Biochemist: The surface this nanobody covers is a helical patch, with neighbouring loops, on a SinR family protein from Methylobacteriaceae.

The target is: MTIYLATFDMKAMSHDYAALYEHLQVIDAHQAQSSAWMIEAESTIIELSNHLLALMDKDDSLLIIEITKSTHWAATHLSEQTGEWLIKRRP

The starting binder is: QVQLVESGGGLVRTGGSLRLSCAASGSDLSNAHFKWYRQAPGLQREWIATIFSDGTVFYASSVEGRFTGSRENEETVYLYLNNLEPEDTAVYYCEVLETENVEYYWGQGTQVTVSS

A model of the two together, with the target as the first chain:
Amino acid sequence: MTIYLATFDMKAMSHDYAALYEHLQVIDAHQAQSSAWMIEAESTIIELSNHLLALMDKDDSLLIIEITKSTHWAATHLSEQTGEWLIKRRP
Amino acid sequence: QVQLVESGGGLVRTGGSLRLSCAASGSDLSNAHFKWYRQAPGLQREWIATIFSDGTVFYASSVEGRFTGSRENEETVYLYLNNLEPEDTAVYYCEVLETENVEYYWGQGTQVTVSS
Repeated sequence: MTIYLATFDMKAMSHDYAALYEHLQVIDAHQAQSSAWMIEAESTIIELSNHLLALMDKDDSLLIIEITKSTHWAATHLSEQTGEWLIKRRP
Repeated sequence: QVQLVESGGGLVRTGGSLRLSCAASGSDLSNAHFKWYRQAPGLQREWIATIFSDGTVFYASSVEGRFTGSRENEETVYLYLNNLEPEDTAVYYCEVLETENVEYYWGQGTQVTVSS
């Protein structure tokens, strides 16, 4: 299982993003911020990117970064659940 | 270079049903994802459904339960429109996300008209 941070900007006012959020919840992704999600998946980064793009508008932007055991991170004013999620999966 | 052709539109009465088809060609589409959109005159286009390469389908809330998407093969997808209402009157478009180059392609659309 690989861990990713995905962040996106939604550009289309008429696109129904409910399906994207439903999918993220089904795969048990963690919402760290309003448009930033941490995802644990068996997919490669390219497979994950194309899968998320298929539920987004062609004009939206998407950035995905892999989080490894050597990745350093810091957080301020996020929920305790966000830190716990990372520590559990990348102690 | 992908070309898409939508077909199956037409005139139906309220409560009627149609099957739309989308045929794509020009590249290896085994990993591609298909989307259905619609656009009525003067309105912004509306996303309807996404059909993933594995056949999984996600729907917009406005059509869930009435429309069904399916994938026949790498190059062909369908959209079954059931319990149609006049508000479903639009040009329906198929779009494919070609995943090797992350490129979007779409067709000319097929007109669906629902009479009362």

How do they meet?

Structural biologist: Numbering each chain sequentially, without an antibody scheme, the binder's CDRs lie along target residues N50 to K58, while its framework meets the target's S14 to A19. All structures and binding effects here are computed, not measured. Each candidate mutates the template, meaning the best binder so far.

Biochemist: Do F52→I and T99→Y make it bind better?

Structural biologist: No, predicted binding is worse. In CDR2, F52 rests against target H51, A54 and L55; in CDR3, T99 touches target N50 and hydrogen-bonds to it through its backbone. The candidate cannot be placed reliably, so its contacts offer no explanation.

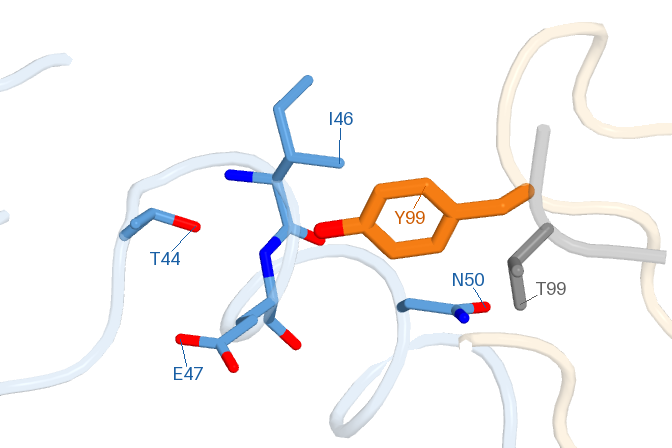
T99→Y near target I46 and N50, with the old side chain gray, the new one orange and target residues blue. The close-ups each come from a single predicted structure, whose polar contacts are dashed; only those that persist from model to model count as bonds in the text.

Biochemist: With F52→L, F58→L and Y104→W, is binding tightened or loosened?

Structural biologist: Loosened, by the look of the prediction. CDR2 gives up aromatic rings that both touch target L55, and CDR3 gets a larger ring where Y104 meets target K58. The new arrangement is too uncertain to single out a cause.

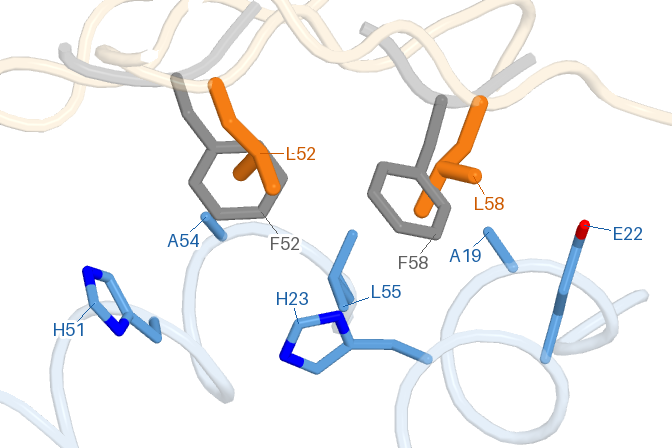
F58→L and F52→L beside target A19, H23, H51 and L55.

Biochemist: Is binding worse or better with L97→I and Y104→L?

Structural biologist: Worse, as modelled. These CDR3 residues normally lie against target L53 and K58, respectively. Altered branching or the missing ring might spoil that fit, but no dependable pose emerges.

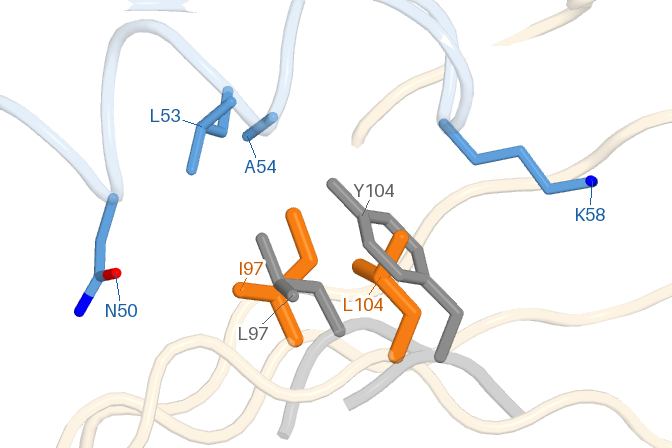
L97→I and Y104→L near target L53 and K58.

Biochemist: Do T99→A, V102→R and Y104→W improve binding?

Structural biologist: Yes, predicted binding goes up. In CDR3, V102 only grazes the target, whereas arginine reaches target I46 and hydrogen-bonds to S49 and N50. Tryptophan keeps target K58 and adds L53, and alanine preserves the backbone bond to target N50. Longer reach and a broader ring plausibly help, though their effects aren't separated. All three mutations enter the template.

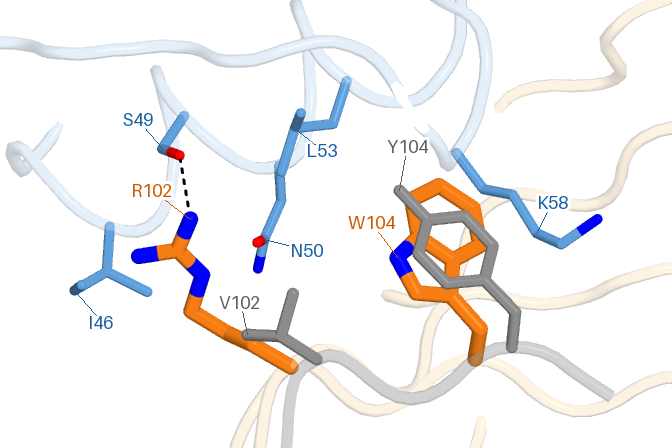
V102→R and Y104→W with target I46, S49, N50, L53 and K58.

Biochemist: Do F58→L and E95→L tighten or loosen it?

Structural biologist: They loosen it greatly in the prediction. Binder F58 spans target A19, E22, H23 and L55, while E95 in CDR3 just brushes target K58. A ring and a negative charge disappear together, and the resulting contacts are unresolved.

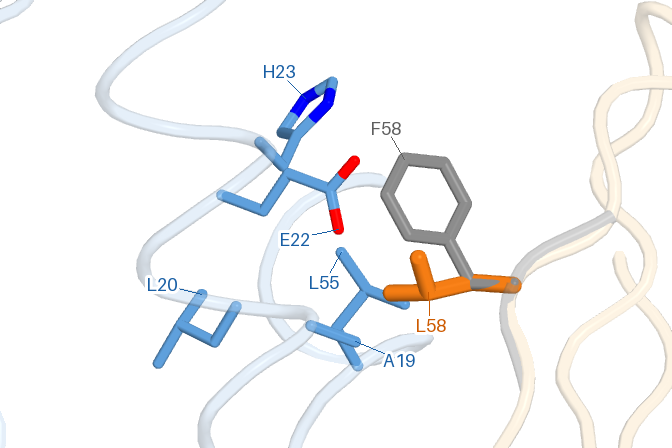
F58→L, laid onto the template's pose, near target A19, E22, H23 and L55.

Biochemist: Is it worse or better with K35→R and F58→V?

Structural biologist: Better, as computed. In CDR1, lysine hydrogen-bonds to the target backbone at L53 and M56; arginine bonds at A54 and M56. Valine retains only target L55 from the ring's contacts. Binder W104 shifts from target L53 to A54, and L97 and R102 lose some packing. Arginine's broad donor group may suit those backbone carbonyls, but neither mutation is isolated. Both carry forward.

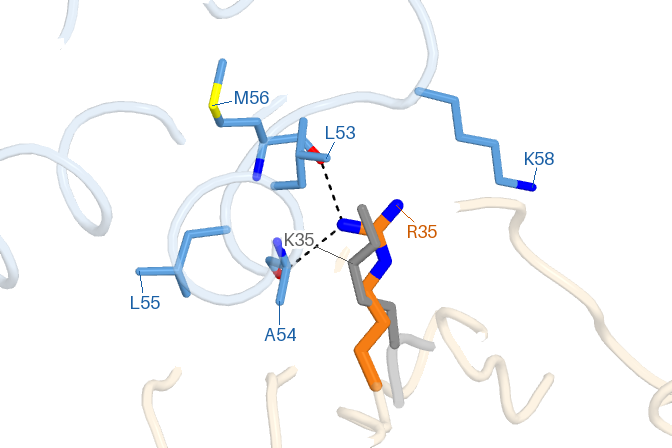
K35→R beside target L53, A54 and M56.

Biochemist: Do F52→L, L97→R and R102→K help binding?

Structural biologist: No, it is predicted to bind far worse. The binder loses its ring over target H51, gains a charge beside target N50, and replaces the arginine bonded to target S49 and N50. Without a trustworthy pose, any could be responsible.

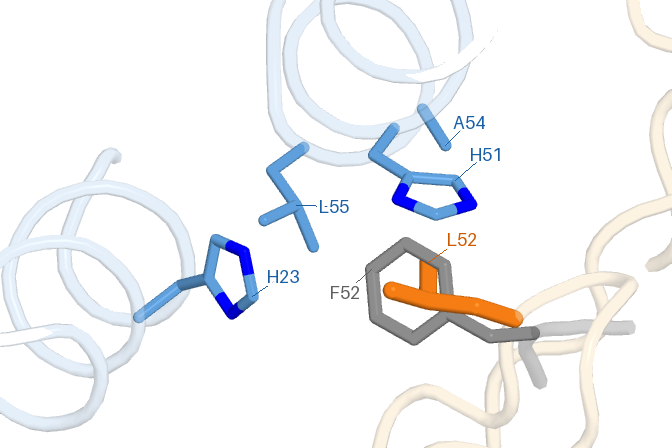
F52→L near target H51, A54 and L55.

Biochemist: With T50→N, is binding tighter or looser?

Structural biologist: Looser, the prediction suggests. This CDR2 threonine hydrogen-bonds to target A54's backbone and nestles against A54 and L55. Asparagine keeps the bond but loses the packing, and binder W47 and V58 lose contacts too. The bond alone seems insufficient.

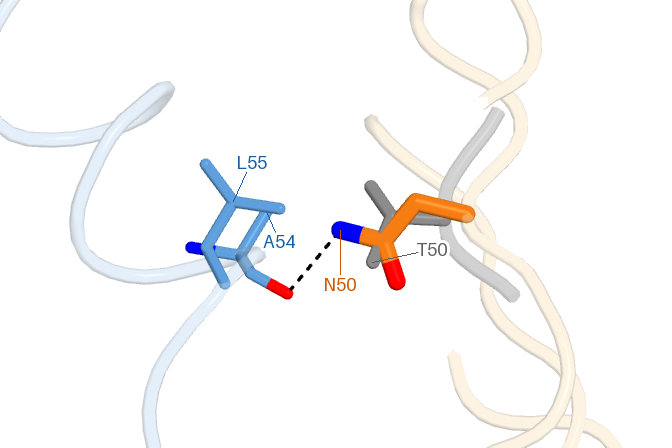
T50→N beside target A54 and L55.

Biochemist: Worse or better with T50→S and L97→M?

Structural biologist: Predicted to be worse. Serine also keeps the backbone bond but, lacking threonine's methyl, stops pressing against target A54 and L55. Methionine keeps target N50 and adds L53, apparently without compensating.

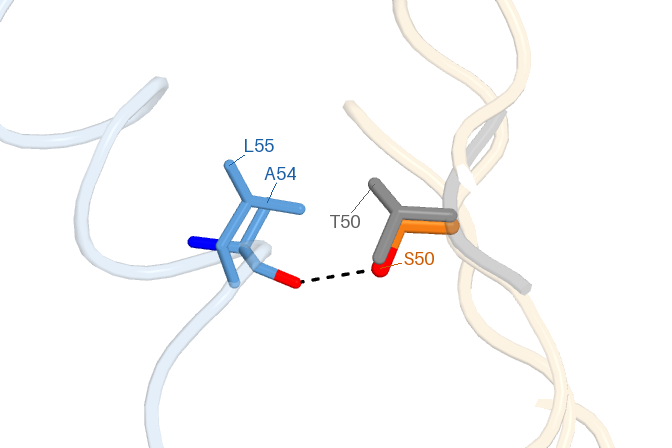
T50→S beside target A54 and L55.

Biochemist: Does T50→V make it bind better?

Structural biologist: Yes, computed binding improves. Valine has threonine's shape with a methyl replacing the hydroxyl, so it gives up the hydrogen bond but stays against target A54 and L55. Binder W47 gains a bond to target D16's backbone, and binder R102 regains target I46. Together with asparagine and serine, this suggests that nonpolar fit matters most here. V50 joins the template.

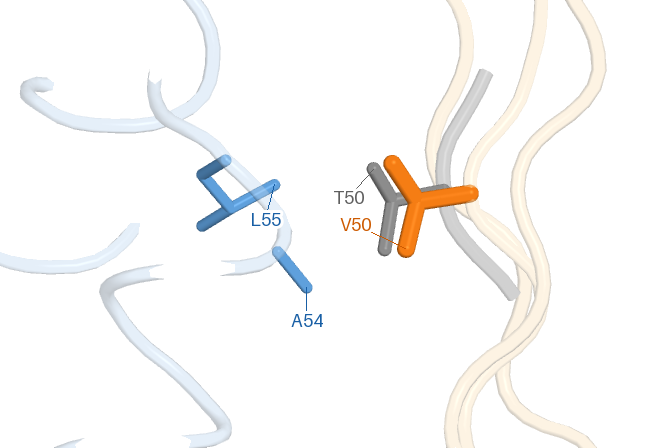
T50→V beside target A54 and L55.

Biochemist: With R102→Y, is binding tightened or loosened?

Structural biologist: Loosened, going by the model. Tyrosine lies against target S49, N50 and L53, but loses arginine's bond to S49 and its reach to I46. Ring packing seems a poor substitute.

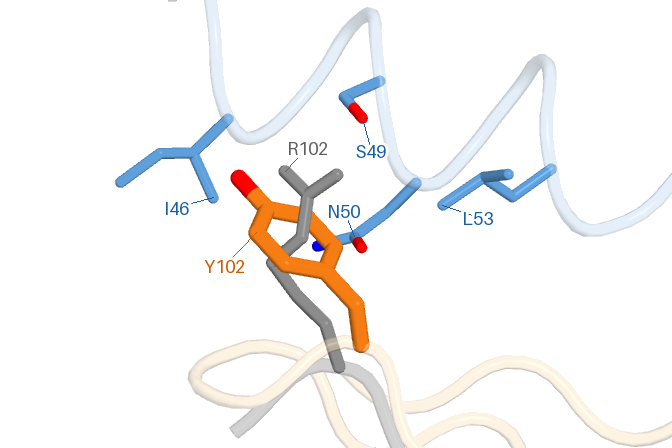
R102→Y with target I46, S49, N50 and L53.

Biochemist: Is binding worse or better with F52→G, L97→N and R102→W?

Structural biologist: Far worse, as predicted. Glycine removes the side chain covering target H51, A54 and L55, asparagine puts polarity by target L53, and tryptophan replaces the partner of target S49. No convincing complex forms to distinguish these effects.

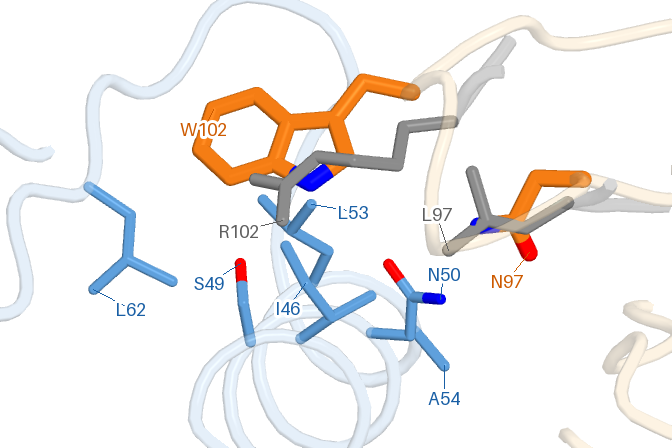
R102→W and L97→N, laid onto the template's pose, near target I46, S49, N50 and L53.

Biochemist: Do H33→F and V50→T improve it?

Structural biologist: No, expected binding falls sharply. H33 in CDR1 sits against target N50 and A54, and phenylalanine lacks its polar nitrogens. Threonine undoes the earlier gain. With the placement uncertain, phenylalanine's share is unknown.

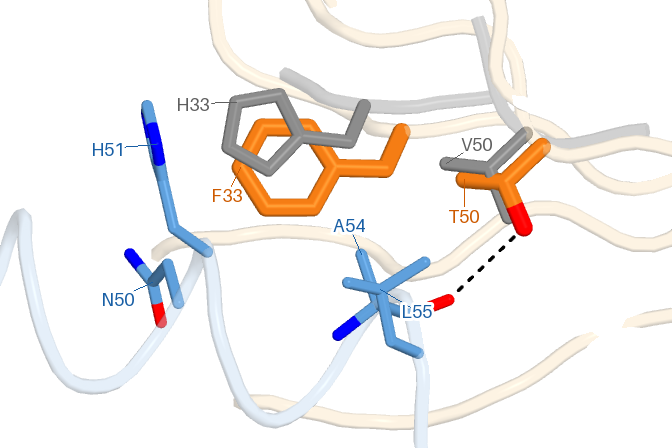
H33→F and V50→T near target N50, A54 and L55.

Biochemist: Tighter or looser with F52→S and V58→I?

Structural biologist: Much looser, as modelled. Serine makes no lasting contact where phenylalanine covers target H51, A54 and L55. Isoleucine meets target L55 more fully than valine, and binder H33 picks up target H51, so the missing ring is the likelier cause.

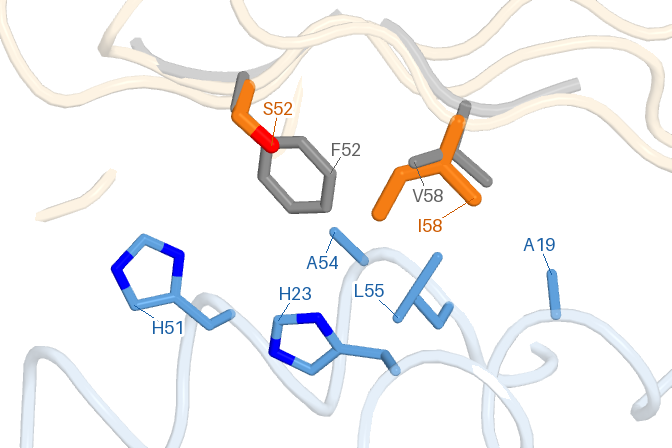
V58→I and F52→S near target H51, A54 and L55.

Biochemist: Is it worse or better with L97→S and R102→Y?

Structural biologist: Far worse in the prediction. Tyrosine alone costs less, which suggests that leucine's contact with target N50 and L53 matters too, although this candidate has no reliable pose.

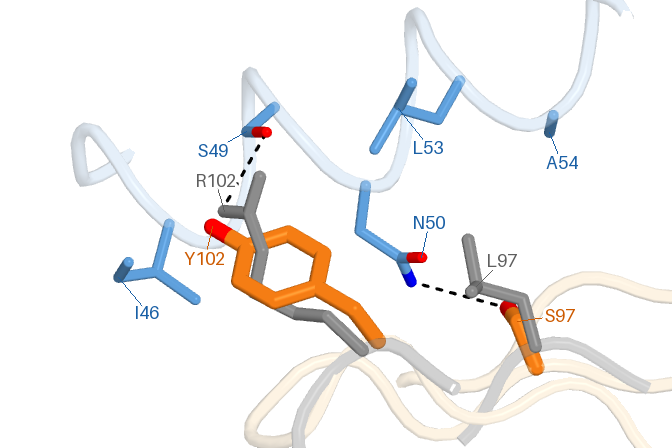
R102→Y and L97→S near target S49, N50 and L53.

Biochemist: Do V50→T and R102→E strengthen binding?

Structural biologist: No, predicted binding weakens. Glutamate hydrogen-bonds to target S49 and N50 and touches L53, but leaves I46. Threonine restores its bond to target A54, while binder W47 loses its bond to target D16. New hydrogen bonds evidently guarantee nothing, though the reversion obscures glutamate's own effect.

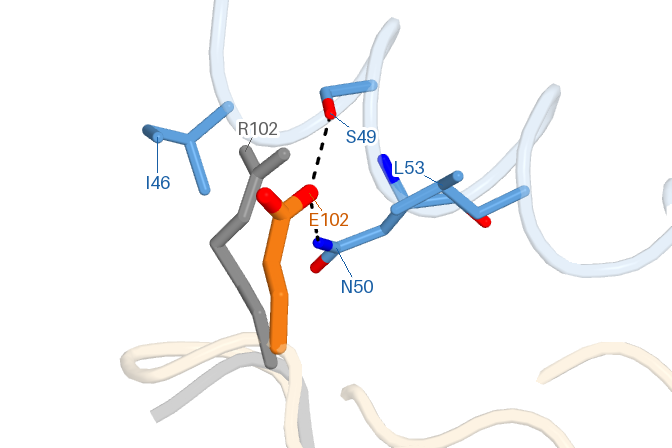
R102→E with target I46, S49, N50 and L53.

Biochemist: With R35→K, V50→T and L97→F, is binding tightened or loosened?

Structural biologist: Greatly loosened, as computed. Lysine moves a backbone bond from target A54 back to L53, threonine loses target L55, and phenylalanine keeps leucine's partners. Also gone are binder E95's salt bridge to target K58, and the bonds from binder W47 and A99 to target D16 and N50. The combination may unsettle the wider interface.

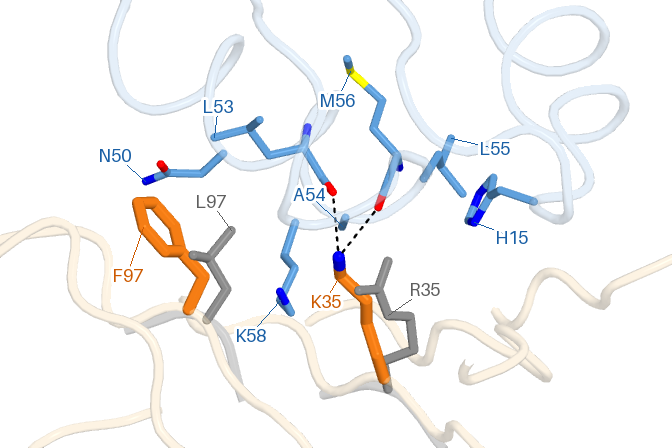
R35→K and L97→F near target N50, L53, A54 and M56.

Biochemist: Worse or better with T56→S?

Structural biologist: Neither; predicted binding is about the same. Neither side chain at this CDR2 position touches the target consistently, though binder F52 slips off target A54. The template keeps threonine.

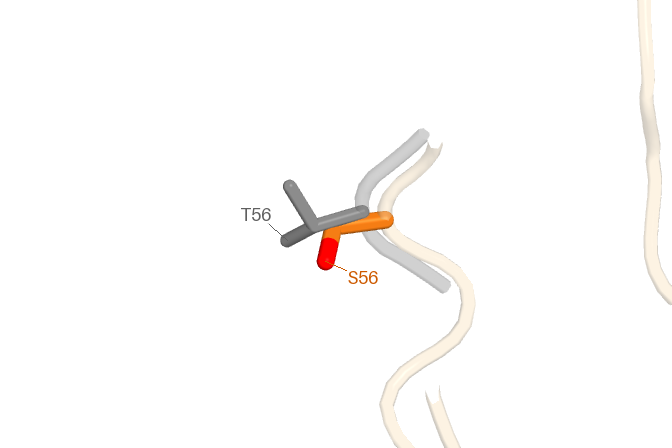
T56→S, with no target residue close enough to draw.

Biochemist: Do H33→S and W104→V make it bind better?

Structural biologist: No, modelled binding is far worse. Both original rings touch target A54, with histidine also meeting target N50 and tryptophan target K58. Smaller residues may leave gaps, but their positions cannot be established.

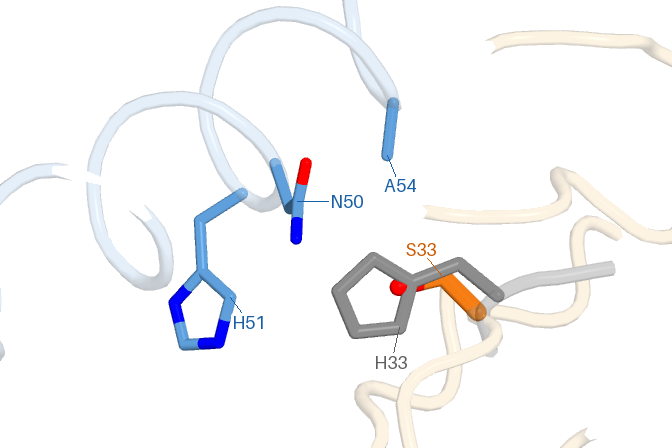
H33→S near target N50, H51 and A54.

Biochemist: Which design comes out best overall?

Structural biologist: The one carrying K35→R, T50→V, F58→V, T99→A, V102→R and Y104→W. It is predicted to bind far better than the start, with moderate confidence in its interface.

Its sequence is: QVQLVESGGGLVRTGGSLRLSCAASGSDLSNAHFRWYRQAPGLQREWIAVIFSDGTVVYASSVEGRFTGSRENEETVYLYLNNLEPEDTAVYYCEVLEAENREWYWGQGTQVTVSS

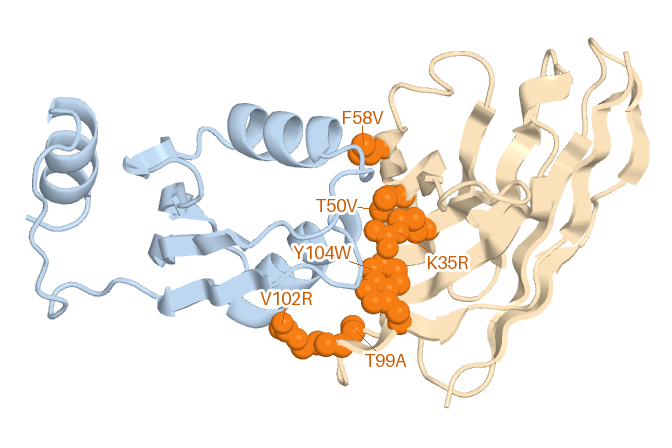
The final complex, with the target pale blue, the binder pale orange and mutated side chains as orange spheres.

Biochemist: What does this target want from a binder?

Structural biologist: The predictions favor nonpolar cover over target A54 and L55, from valine at binder position 50 and an aromatic ring at 52. Alongside, they favor rings at binder 33 and 104, and leucine at 97 against target N50 and L53.

Polar contacts surround that core: binder R35 to the target backbone at A54 and M56, R102 to target S49, E95 to target K58, and framework W47 and S61 to target D16. Support is clearest for binder V50 and R102, which are tested by single mutations; the rest relies on combined mutations or modelled contacts.

On the binder, the predictions argue against polar residues at 50, tyrosine at 102, and combinations that remove the rings at 33, 52 or 104 or replace L97. Around target A54, they favor close packing over an extra hydrogen bond.